# A nanobody's interface with a phage tail assembly protein

The target was a phage tail assembly protein from the FCB group.

Target sequence: MEYTLIKPVTKSNGEEIKTVEIRESFTGRDVRTVCNSKGEGDAQVKLVVCATGFSDTFVDNMDARDVNAISKMVKPFFSVGEN

Starting nanobody, numbered sequentially along the chain: QVQLQESGGGLEQPGGSLRLSCATSGVTDIIIALGWYRQAPGKQRELVATFFMEVIKDYADFVEGRFTISRDNAKNTVYLQMNGLRPEDTAVYYCHAALFDERTNRRSYYWGQGTQVTVSS

Co-folded model of the target and the binder:
Amino acid sequence: MEYTLIKPVTKSNGEEIKTVEIRESFTGRDVRTVCNSKGEGDAQVKLVVCATGFSDTFVDNMDARDVNAISKMVKPFFSVGEN
Amino acid sequence: QVQLQESGGGLEQPGGSLRLSCATSGVTDIIIALGWYRQAPGKQRELVATFFMEVIKDYADFVEGRFTISRDNAKNTVYLQMNGLRPEDTAVYYCHAALFDERTNRRSYYWGQGTQVTVSS
Repeated sequence: MEYTLIKPVTKSNGEEIKTVEIRESFTGRDVRTVCNSKGEGDAQVKLVVCATGFSDTFVDNMDARDVNAISKMVKPFFSVGEN
Repeated sequence: QVQLQESGGGLEQPGGSLRLSCATSGVTDIIIALGWYRQAPGKQRELVATFFMEVIKDYADFVEGRFTISRDNAKNTVYLQMNGLRPEDTAVYYCHAALFDERTNRRSYYWGQGTQVTVSS
């Protein structure tokens, strides 16, 4: 699925990112990555990293409203489903 | 064996308050999500509030700040404090857990039996 950033982000190469593709399917490794978080802020960053493929540093510089929105969109894909 | 047992439901007036409890037992795997869903007659079950990865509180938009999720780790219990109750909050409220087994990389999902909340007009 696609998400439009509230605040576009500029990559180091000058490219402006206005929309991001959000993953809808996550592996056990993705769950393990988020489970190894060290508090709420770290967990949200790792969740967005898993969802977008962006680096931790890139996510650290995103607008908090965008981080929160993406986190809310993808949490159900981790917590509801078949074994 | 994982068990989730809800309590604290009941009949309340609009504007009233209730506190739901979910006692958990047998949880040895990592908790992905632990919280509350509800189902009104003729509607699909919907998220109300959950702890995600034990640290992030997540609320449905319809909660509008009226409900608060909390937990007591010593009692293995998660709570839903419901304030400002409205007739549309009438539903069966279910405790839900999503767990992760690190050895198999598999997820498992558990539901309680539900507790009825009725808000009269």

All structures and outcomes described here were predicted by a model, and none was measured.

## Contacts from CDR2 and CDR3

The first mutant was Y59R/F100I. Binder Tyr59 in CDR2 had only grazed target Lys72, while Phe100 in CDR3 lay against target Gly28, Val31 and Arg32. Computed binding went up, and this became the working design. Ile100 still covered Gly28 and Val31, Arg59 made no lasting contact, and binder Met53 reached target Val31 and Phe78. A smaller hydrophobic group may have let the binder settle better against this helix, though neither edit was tested alone.

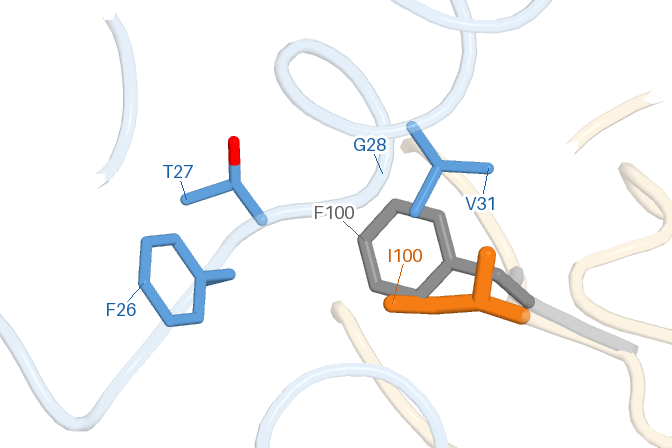
F100I near target Phe26, Thr27, Gly28 and Val31, with the old binder laid onto the new pose, the old side chain gray, the new one orange and target residues blue. Here and below, any dashes link polar atoms that lie close in one sampled model; the discussion ignores those that don't recur across predictions.

Next came E54Q/D58E, both in CDR2. Glu54 had rested on target Cys35, and Asp58 had formed a salt bridge with target Lys75. The pair was predicted to boost binding and was carried forward. Both interactions survived, and binder Ile56 also met Lys75. The longer glutamate may have reached the lysine more comfortably, or removing the charge at position 54 may have lowered the cost of shedding water there.

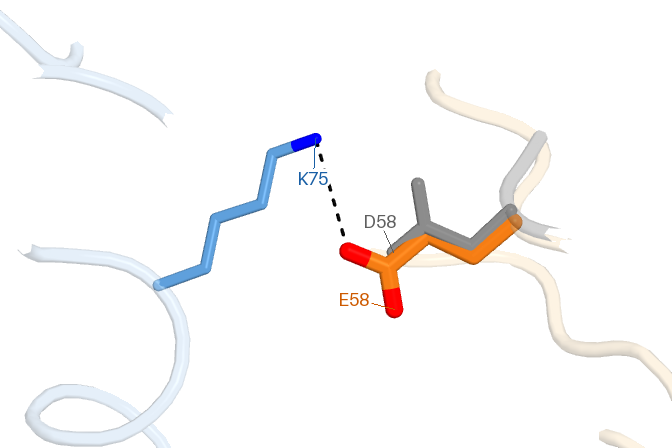
D58E beside target Lys75.

In K57H/R107Y, the outgoing Lys57 had just brushed target Glu40. Arg107 had hydrogen-bonded to the target backbone at Phe26 and Phe78 and lain along Val80 and Gly81. This mutant was inferior by the score. His57 stayed marginal, while Tyr107 kept the Phe26 bond and touched Phe78 without bonding to it. Arginine can donate hydrogen bonds to several carbonyls at once, a role that a single hydroxyl probably could not fill.

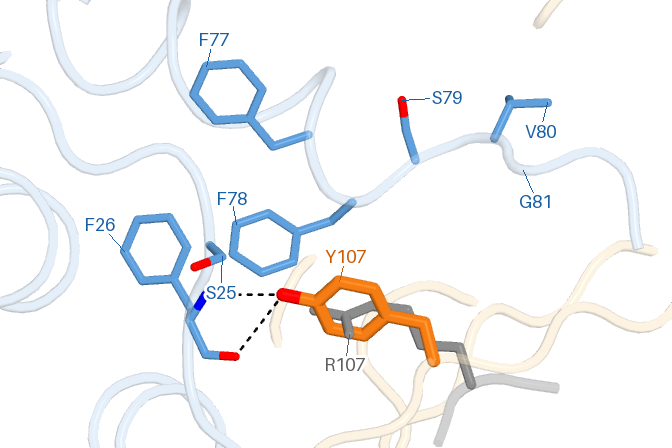
R107Y among target Phe26, Phe78, Val80 and Gly81.

## Along the target from Thr27 to Ala43

I30K/Q54F/E102S changed all three binder loops. Ile30 had touched target Val31 and Arg32, Gln54 had touched Cys35, and Glu102 had sat by Gly28 and Arg29 while pairing with Arg32. Computed binding fell sharply. Lys30 hardly reached Val31, Phe54 had no steady partner, and Ser102 retained only Gly28. Removing an acid and adding a base beside the target's arginines was probably a poor electrostatic match.

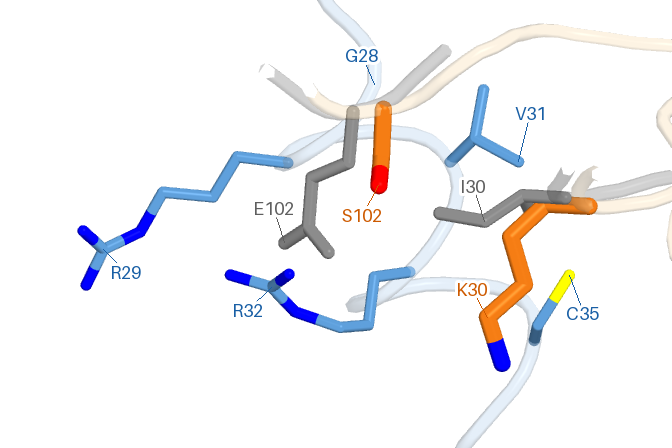
E102S and I30K with target Gly28, Arg29, Val31 and Arg32.

The next mutant was I56T/K57R/R106I. Ile56 had nestled among target Glu40, Ala43 and Lys75, whereas Lys57 and Arg106 only skimmed target Glu40 and Asn83, respectively. It was far inferior by the score. Arg57 gained a backbone hydrogen bond to Glu40 and Ile106 remained peripheral, but Thr56 scarcely met its neighbors, and binder Gln54 left target Cys35. The smaller, more polar threonine likely underfilled the space that isoleucine had occupied.

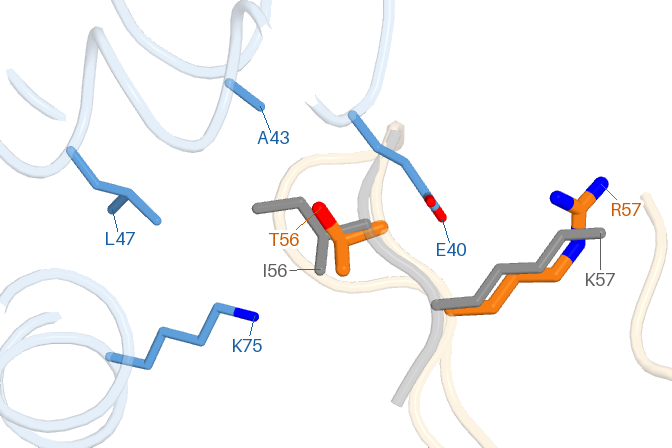
I56T and K57R near target Glu40, Ala43, Leu47 and Lys75.

V55F/I100Y put aromatic rings in place of Val55, which touched target Gly39, and Ile100, which touched target Gly28 and Val31. These edits were predicted to diminish binding greatly. The model could not place the binder reliably, so the new contacts were unknown. Crowding by tyrosine at the Gly28 helix was one possible cause.

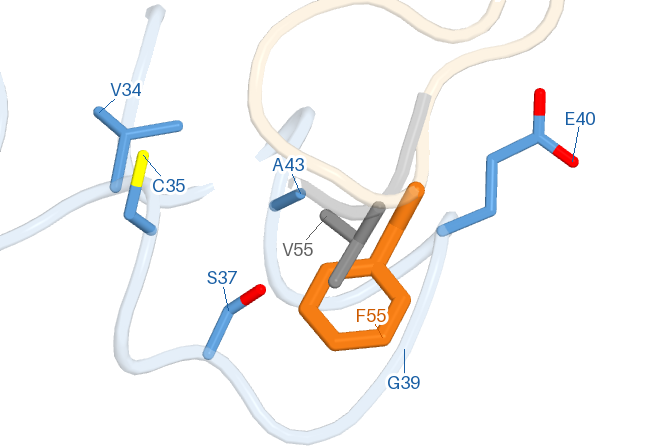
V55F with target Ser37, Gly39, Glu40 and Ala43.

I100L/N105D revisited Ile100, on target Gly28 and Val31, together with Asn105, which leaned on target Thr27 and hydrogen-bonded to the Gly28 backbone. Computed binding went down steeply. Leu100 kept the same partners, and Asp105 kept the hydrogen bond but lost Thr27. In CDR1, Ile30 and Ile32 both came away from target Val31. Different branching or the added charge may have shifted the binder enough to loosen a neighboring loop.

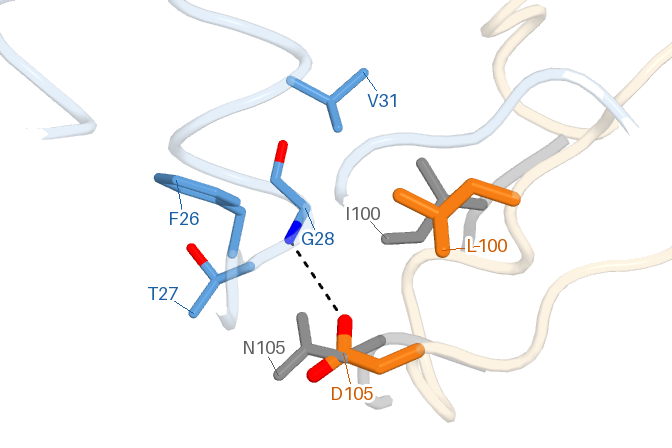
I100L and N105D beside target Thr27, Gly28 and Val31.

## Around target Lys75 and Phe78

R106S/R107K replaced adjacent CDR3 arginines. Arg106 had glanced off target Asn83, and Arg107 had linked the backbones of target Phe26 and Phe78. By the score, the mutant was inferior to the working design. Ser106 had no stable contact, and Lys107 exchanged the earlier hydrogen bonds for one to the backbone of target Phe77. Since lysine preserved the charge, arginine's broad, flat donor group may have been what mattered at 107.

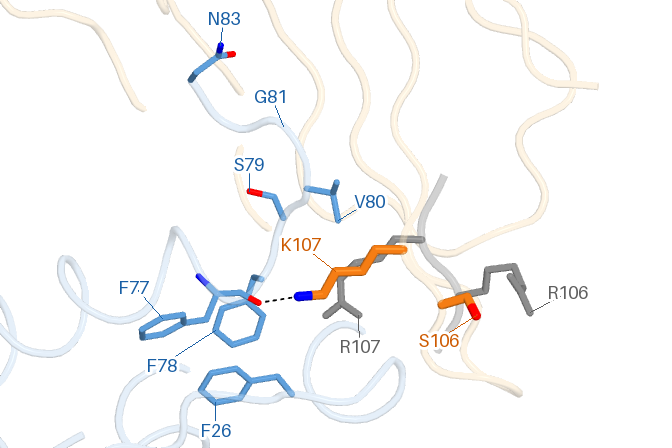
R107K and R106S with target Phe26, Phe77, Phe78 and Asn83.

I32L/N105Q followed. Binder Ile32 had spanned target Val31, Phe78 and Ser79, and Asn105 had engaged target Thr27 and Gly28. The changes were predicted to diminish binding substantially. Gln105 preserved its interactions, while Leu32 traded Ser79 for Val80. Elsewhere, binder Phe52 lost target Leu47, Val55 lost target Gly39, and Glu102 no longer pressed against target Arg32. Even these chemically conservative edits apparently altered the fit across the interface.

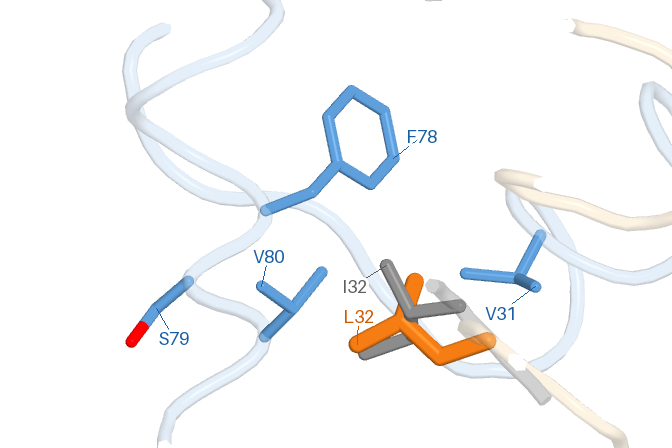
I32L against target Val31, Phe78, Ser79 and Val80.

I56L/N105Y changed the isoleucine lying against target Glu40, Ala43 and Lys75, and the asparagine at target Thr27 and Gly28. Computed binding dropped heavily, and no trustworthy arrangement of the complex emerged. Tyrosine may have been too bulky to reproduce the small amide's hydrogen bond, but there were no dependable contacts to support that explanation.

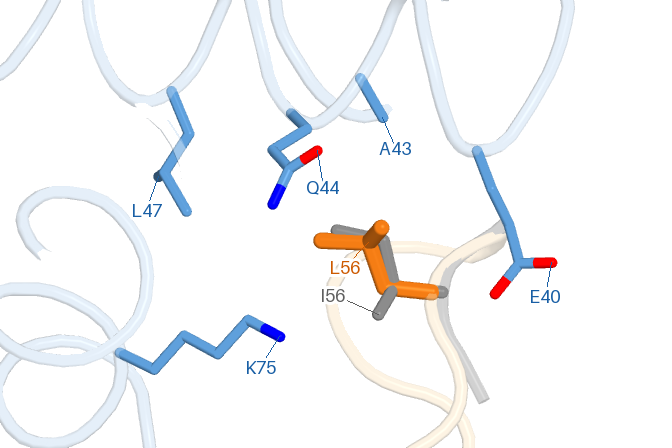
I56L among target Glu40, Ala43, Gln44, Leu47 and Lys75.

In M53F/R106S, the original Met53 had filled a hydrophobic patch of target Val31, Val34, Cys35 and Phe78, while Arg106 sat at the edge of target Asn83. The result was inferior by the score. Ser106 found no steady partner. Phe53 added target Leu47, but binder Phe52 lost both Leu47 and Phe78, suggesting that the adjacent rings competed for the same surface.

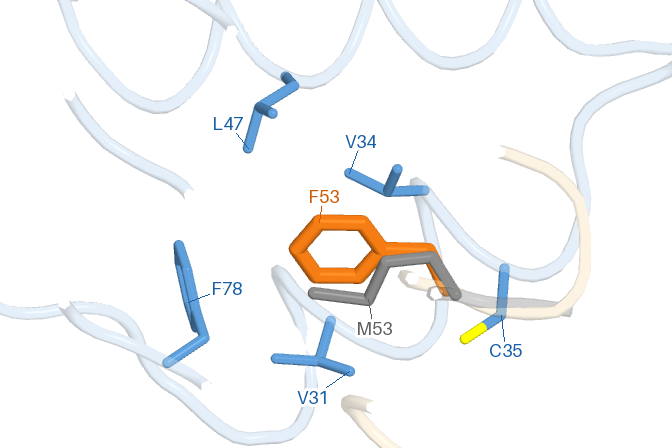
M53F with target Val31, Val34, Cys35, Leu47 and Phe78.

F52R/E58P/Y109V came next. Phe52 had covered target Leu47, Lys75 and Phe78, Glu58 had paired with Lys75, and Tyr109 had hydrogen-bonded to the backbone of target Ser79. Computed binding went far down, and the binder's position became uncertain. A charge facing nonpolar residues, the loss of the acid and the loss of the hydroxyl were all plausible causes that this mutant could not separate.

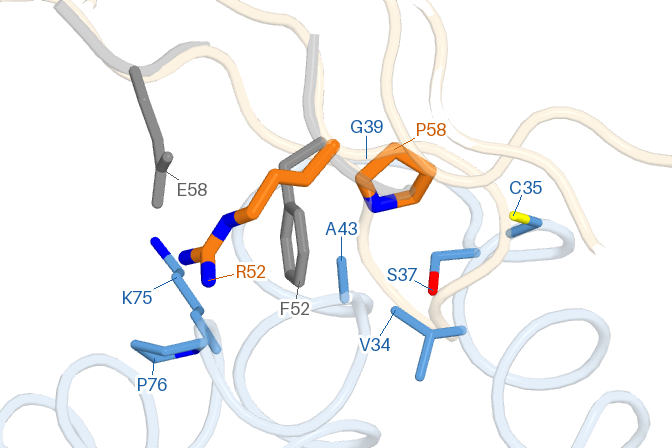
F52R and E58P, laid onto the earlier design's pose, near target Val34, Ala43, Lys75 and Pro76.

I32M/F52W/R106N altered Ile32, on target Val31, Phe78 and Ser79, and Phe52, on target Leu47, Lys75 and Phe78, along with Arg106 near target Asn83. The combination was predicted to diminish binding. Trp52 retained the old ring's partners, but Met32 held only Val31 and Asn106 made no lasting contact. Binder Arg107 also lost its bond to target Phe26. Flexible methionine may have bridged the two helices less well, or the larger ring may have displaced its neighbors.

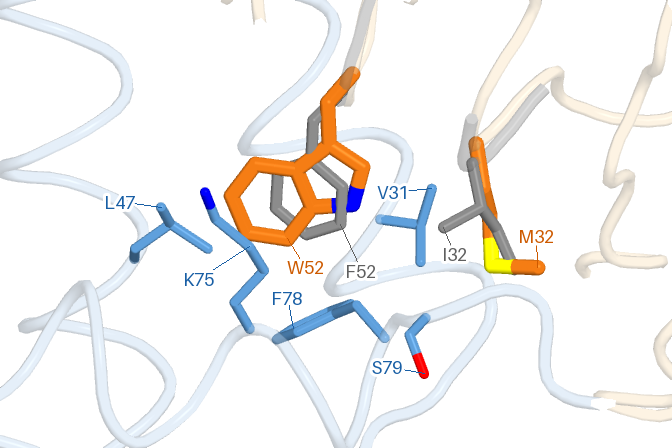
F52W and I32M with target Val31, Leu47, Lys75, Phe78 and Ser79.

## The target's Ser37–Gly39 loop and its surroundings

M53L/V55H/A98L was made on a working design that still carried only the first two mutants' edits. Met53 had touched target Val31, Val34, Cys35 and Phe78, Val55 had touched target Gly39, and Ala98 had no steady contact. The mutant was superior by the score and became the working design. Leu53 exchanged Cys35 for Leu47, His55 lay along target Ser37 and Gly39 and hydrogen-bonded to the Ser37 backbone, and Leu98 reached target Ser79. Binder Lys57 also gained a backbone hydrogen bond to target Glu40. Fuller packing and new polar contacts probably shared the credit.

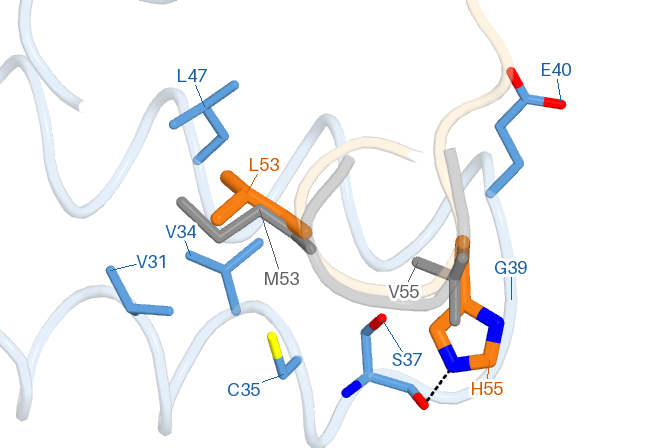
M53L and V55H near target Val31, Val34, Ser37, Gly39 and Leu47.

I30L/I31P/H55Y paired two CDR1 edits with one in CDR2. Ile30 had rested on target Val31 and Arg32, binder Ile31 had grazed target Val31 and Cys35, and His55 had engaged target Ser37 and Gly39. Computed binding rose, and all three edits were kept. Leu30 held the same partners, and Pro31 settled against Cys35. Tyr55 preserved histidine's interactions while extending to target Glu40 and Ala43. The longer ring likely covered this surface more fully, and proline may have stiffened CDR1.

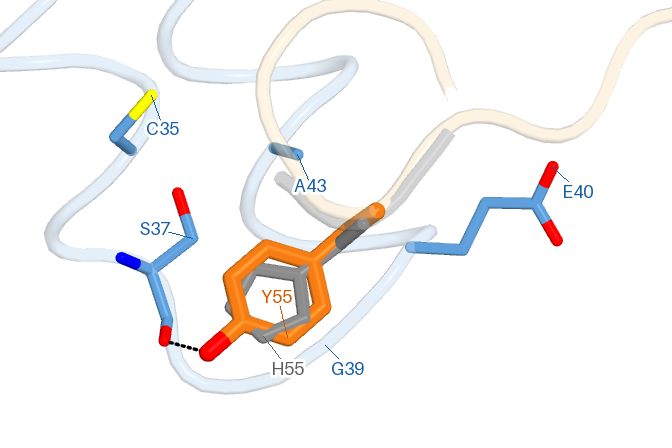
H55Y beside target Ser37, Gly39, Glu40 and Ala43.

F52Y/Y55L changed Phe52, then against target Lys75 and Phe78, and Tyr55, which stretched from target Ser37 to Ala43. It proved far inferior by the score. Tyr52 hydrogen-bonded to the Lys75 backbone but left Phe78. Leu55 lost the Ser37 hydrogen bond and no longer reached Glu40 or Ala43. The new bond apparently did not repay what was lost at the two positions.

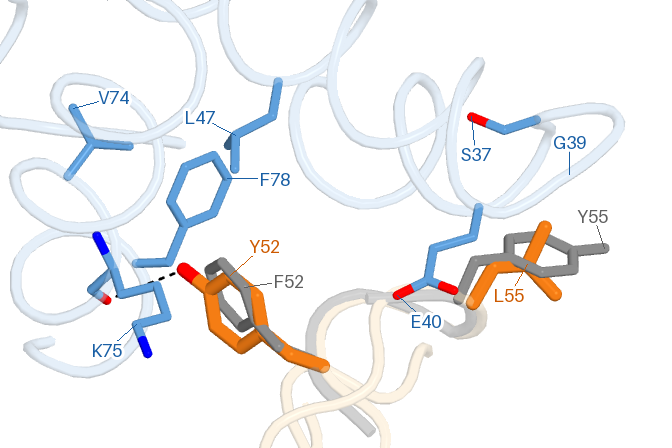
Y55L and F52Y with target Ser37, Gly39, Glu40, Lys75 and Phe78.

F52D/N105S replaced the ring on target Lys75 and Phe78 and the amide at target Thr27 and Gly28. It was predicted to diminish binding severely, with no reliable placement of the binder. Burying aspartate on a largely nonpolar surface was probably costly, and serine may have been too short to reach the Gly28 backbone.

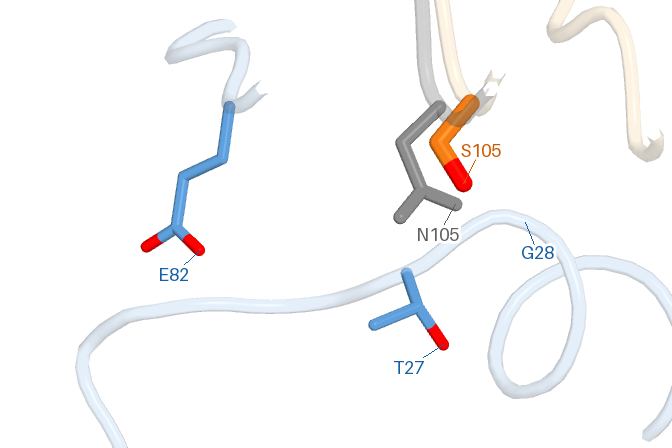
N105S, laid onto the earlier design's pose, near target Thr27, Gly28 and Glu82.

Y55T/R107E edited two residues that hydrogen-bonded to the target backbone, Tyr55 at Ser37 and Arg107 at Phe26, Phe78 and Val80. Computed binding plunged, and the modelled complex was too uncertain to give contacts. Glutamate cannot ordinarily donate hydrogen bonds to carbonyls, and threonine lacks tyrosine's reach, so both attachments may have been lost.

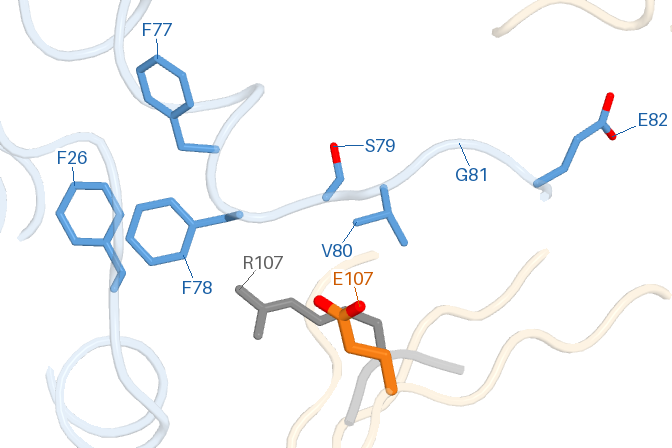
R107E among target Phe26, Phe78, Val80 and Glu82.

## The interface as a whole

The best design was the one reached with I30L/I31P/H55Y. It carried I30L/I31P/M53L/E54Q/V55Y/D58E/Y59R/A98L/F100I relative to the starting nanobody and was far superior to it by the score.

Final sequence: QVQLQESGGGLEQPGGSLRLSCATSGVTDLPIALGWYRQAPGKQRELVATFFLQYIKERADFVEGRFTISRDNAKNTVYLQMNGLRPEDTAVYYCHALLIDERTNRRSYYWGQGTQVTVSS

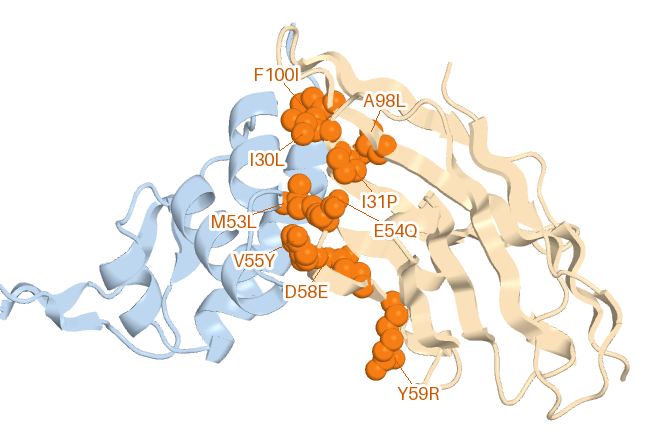
The final complex, with the target pale blue, the binder pale orange and side chains that differ from the start shown as orange spheres.

Because every mutant combined edits, the preferences at single positions remained inferences. The predictions favored a hydrophobic center over target Val31, Val34, Leu47 and Phe78, supplied by binder Leu30, Ile32, Phe52, Leu53 and Ile100. Around it, binder Pro31 and Gln54 met target Cys35, Ile56 met target Ala43 and Gln44, and Leu98 met target Ser79.

They also favored side chains able to hydrogen-bond to the target's backbone: a polar aromatic at binder position 55 for Ser37, a small amide at 105 for Gly28, arginine at 107 for Phe26, Phe78 and Val80, and tyrosine at 109 for Ser79. Glutamates at binder positions 58 and 102 complemented target Lys75 and Arg32.

The predictions disfavored mutants that put charge at binder position 30 or 52, shrank Tyr55 or Ile56, set a second ring at 53, or replaced Glu102, Asn105 or Arg107. Shape seemed to count alongside hydrophobicity, since even leucine in place of isoleucine at 32, 56 or 100 appeared only in mutants with much lower computed binding.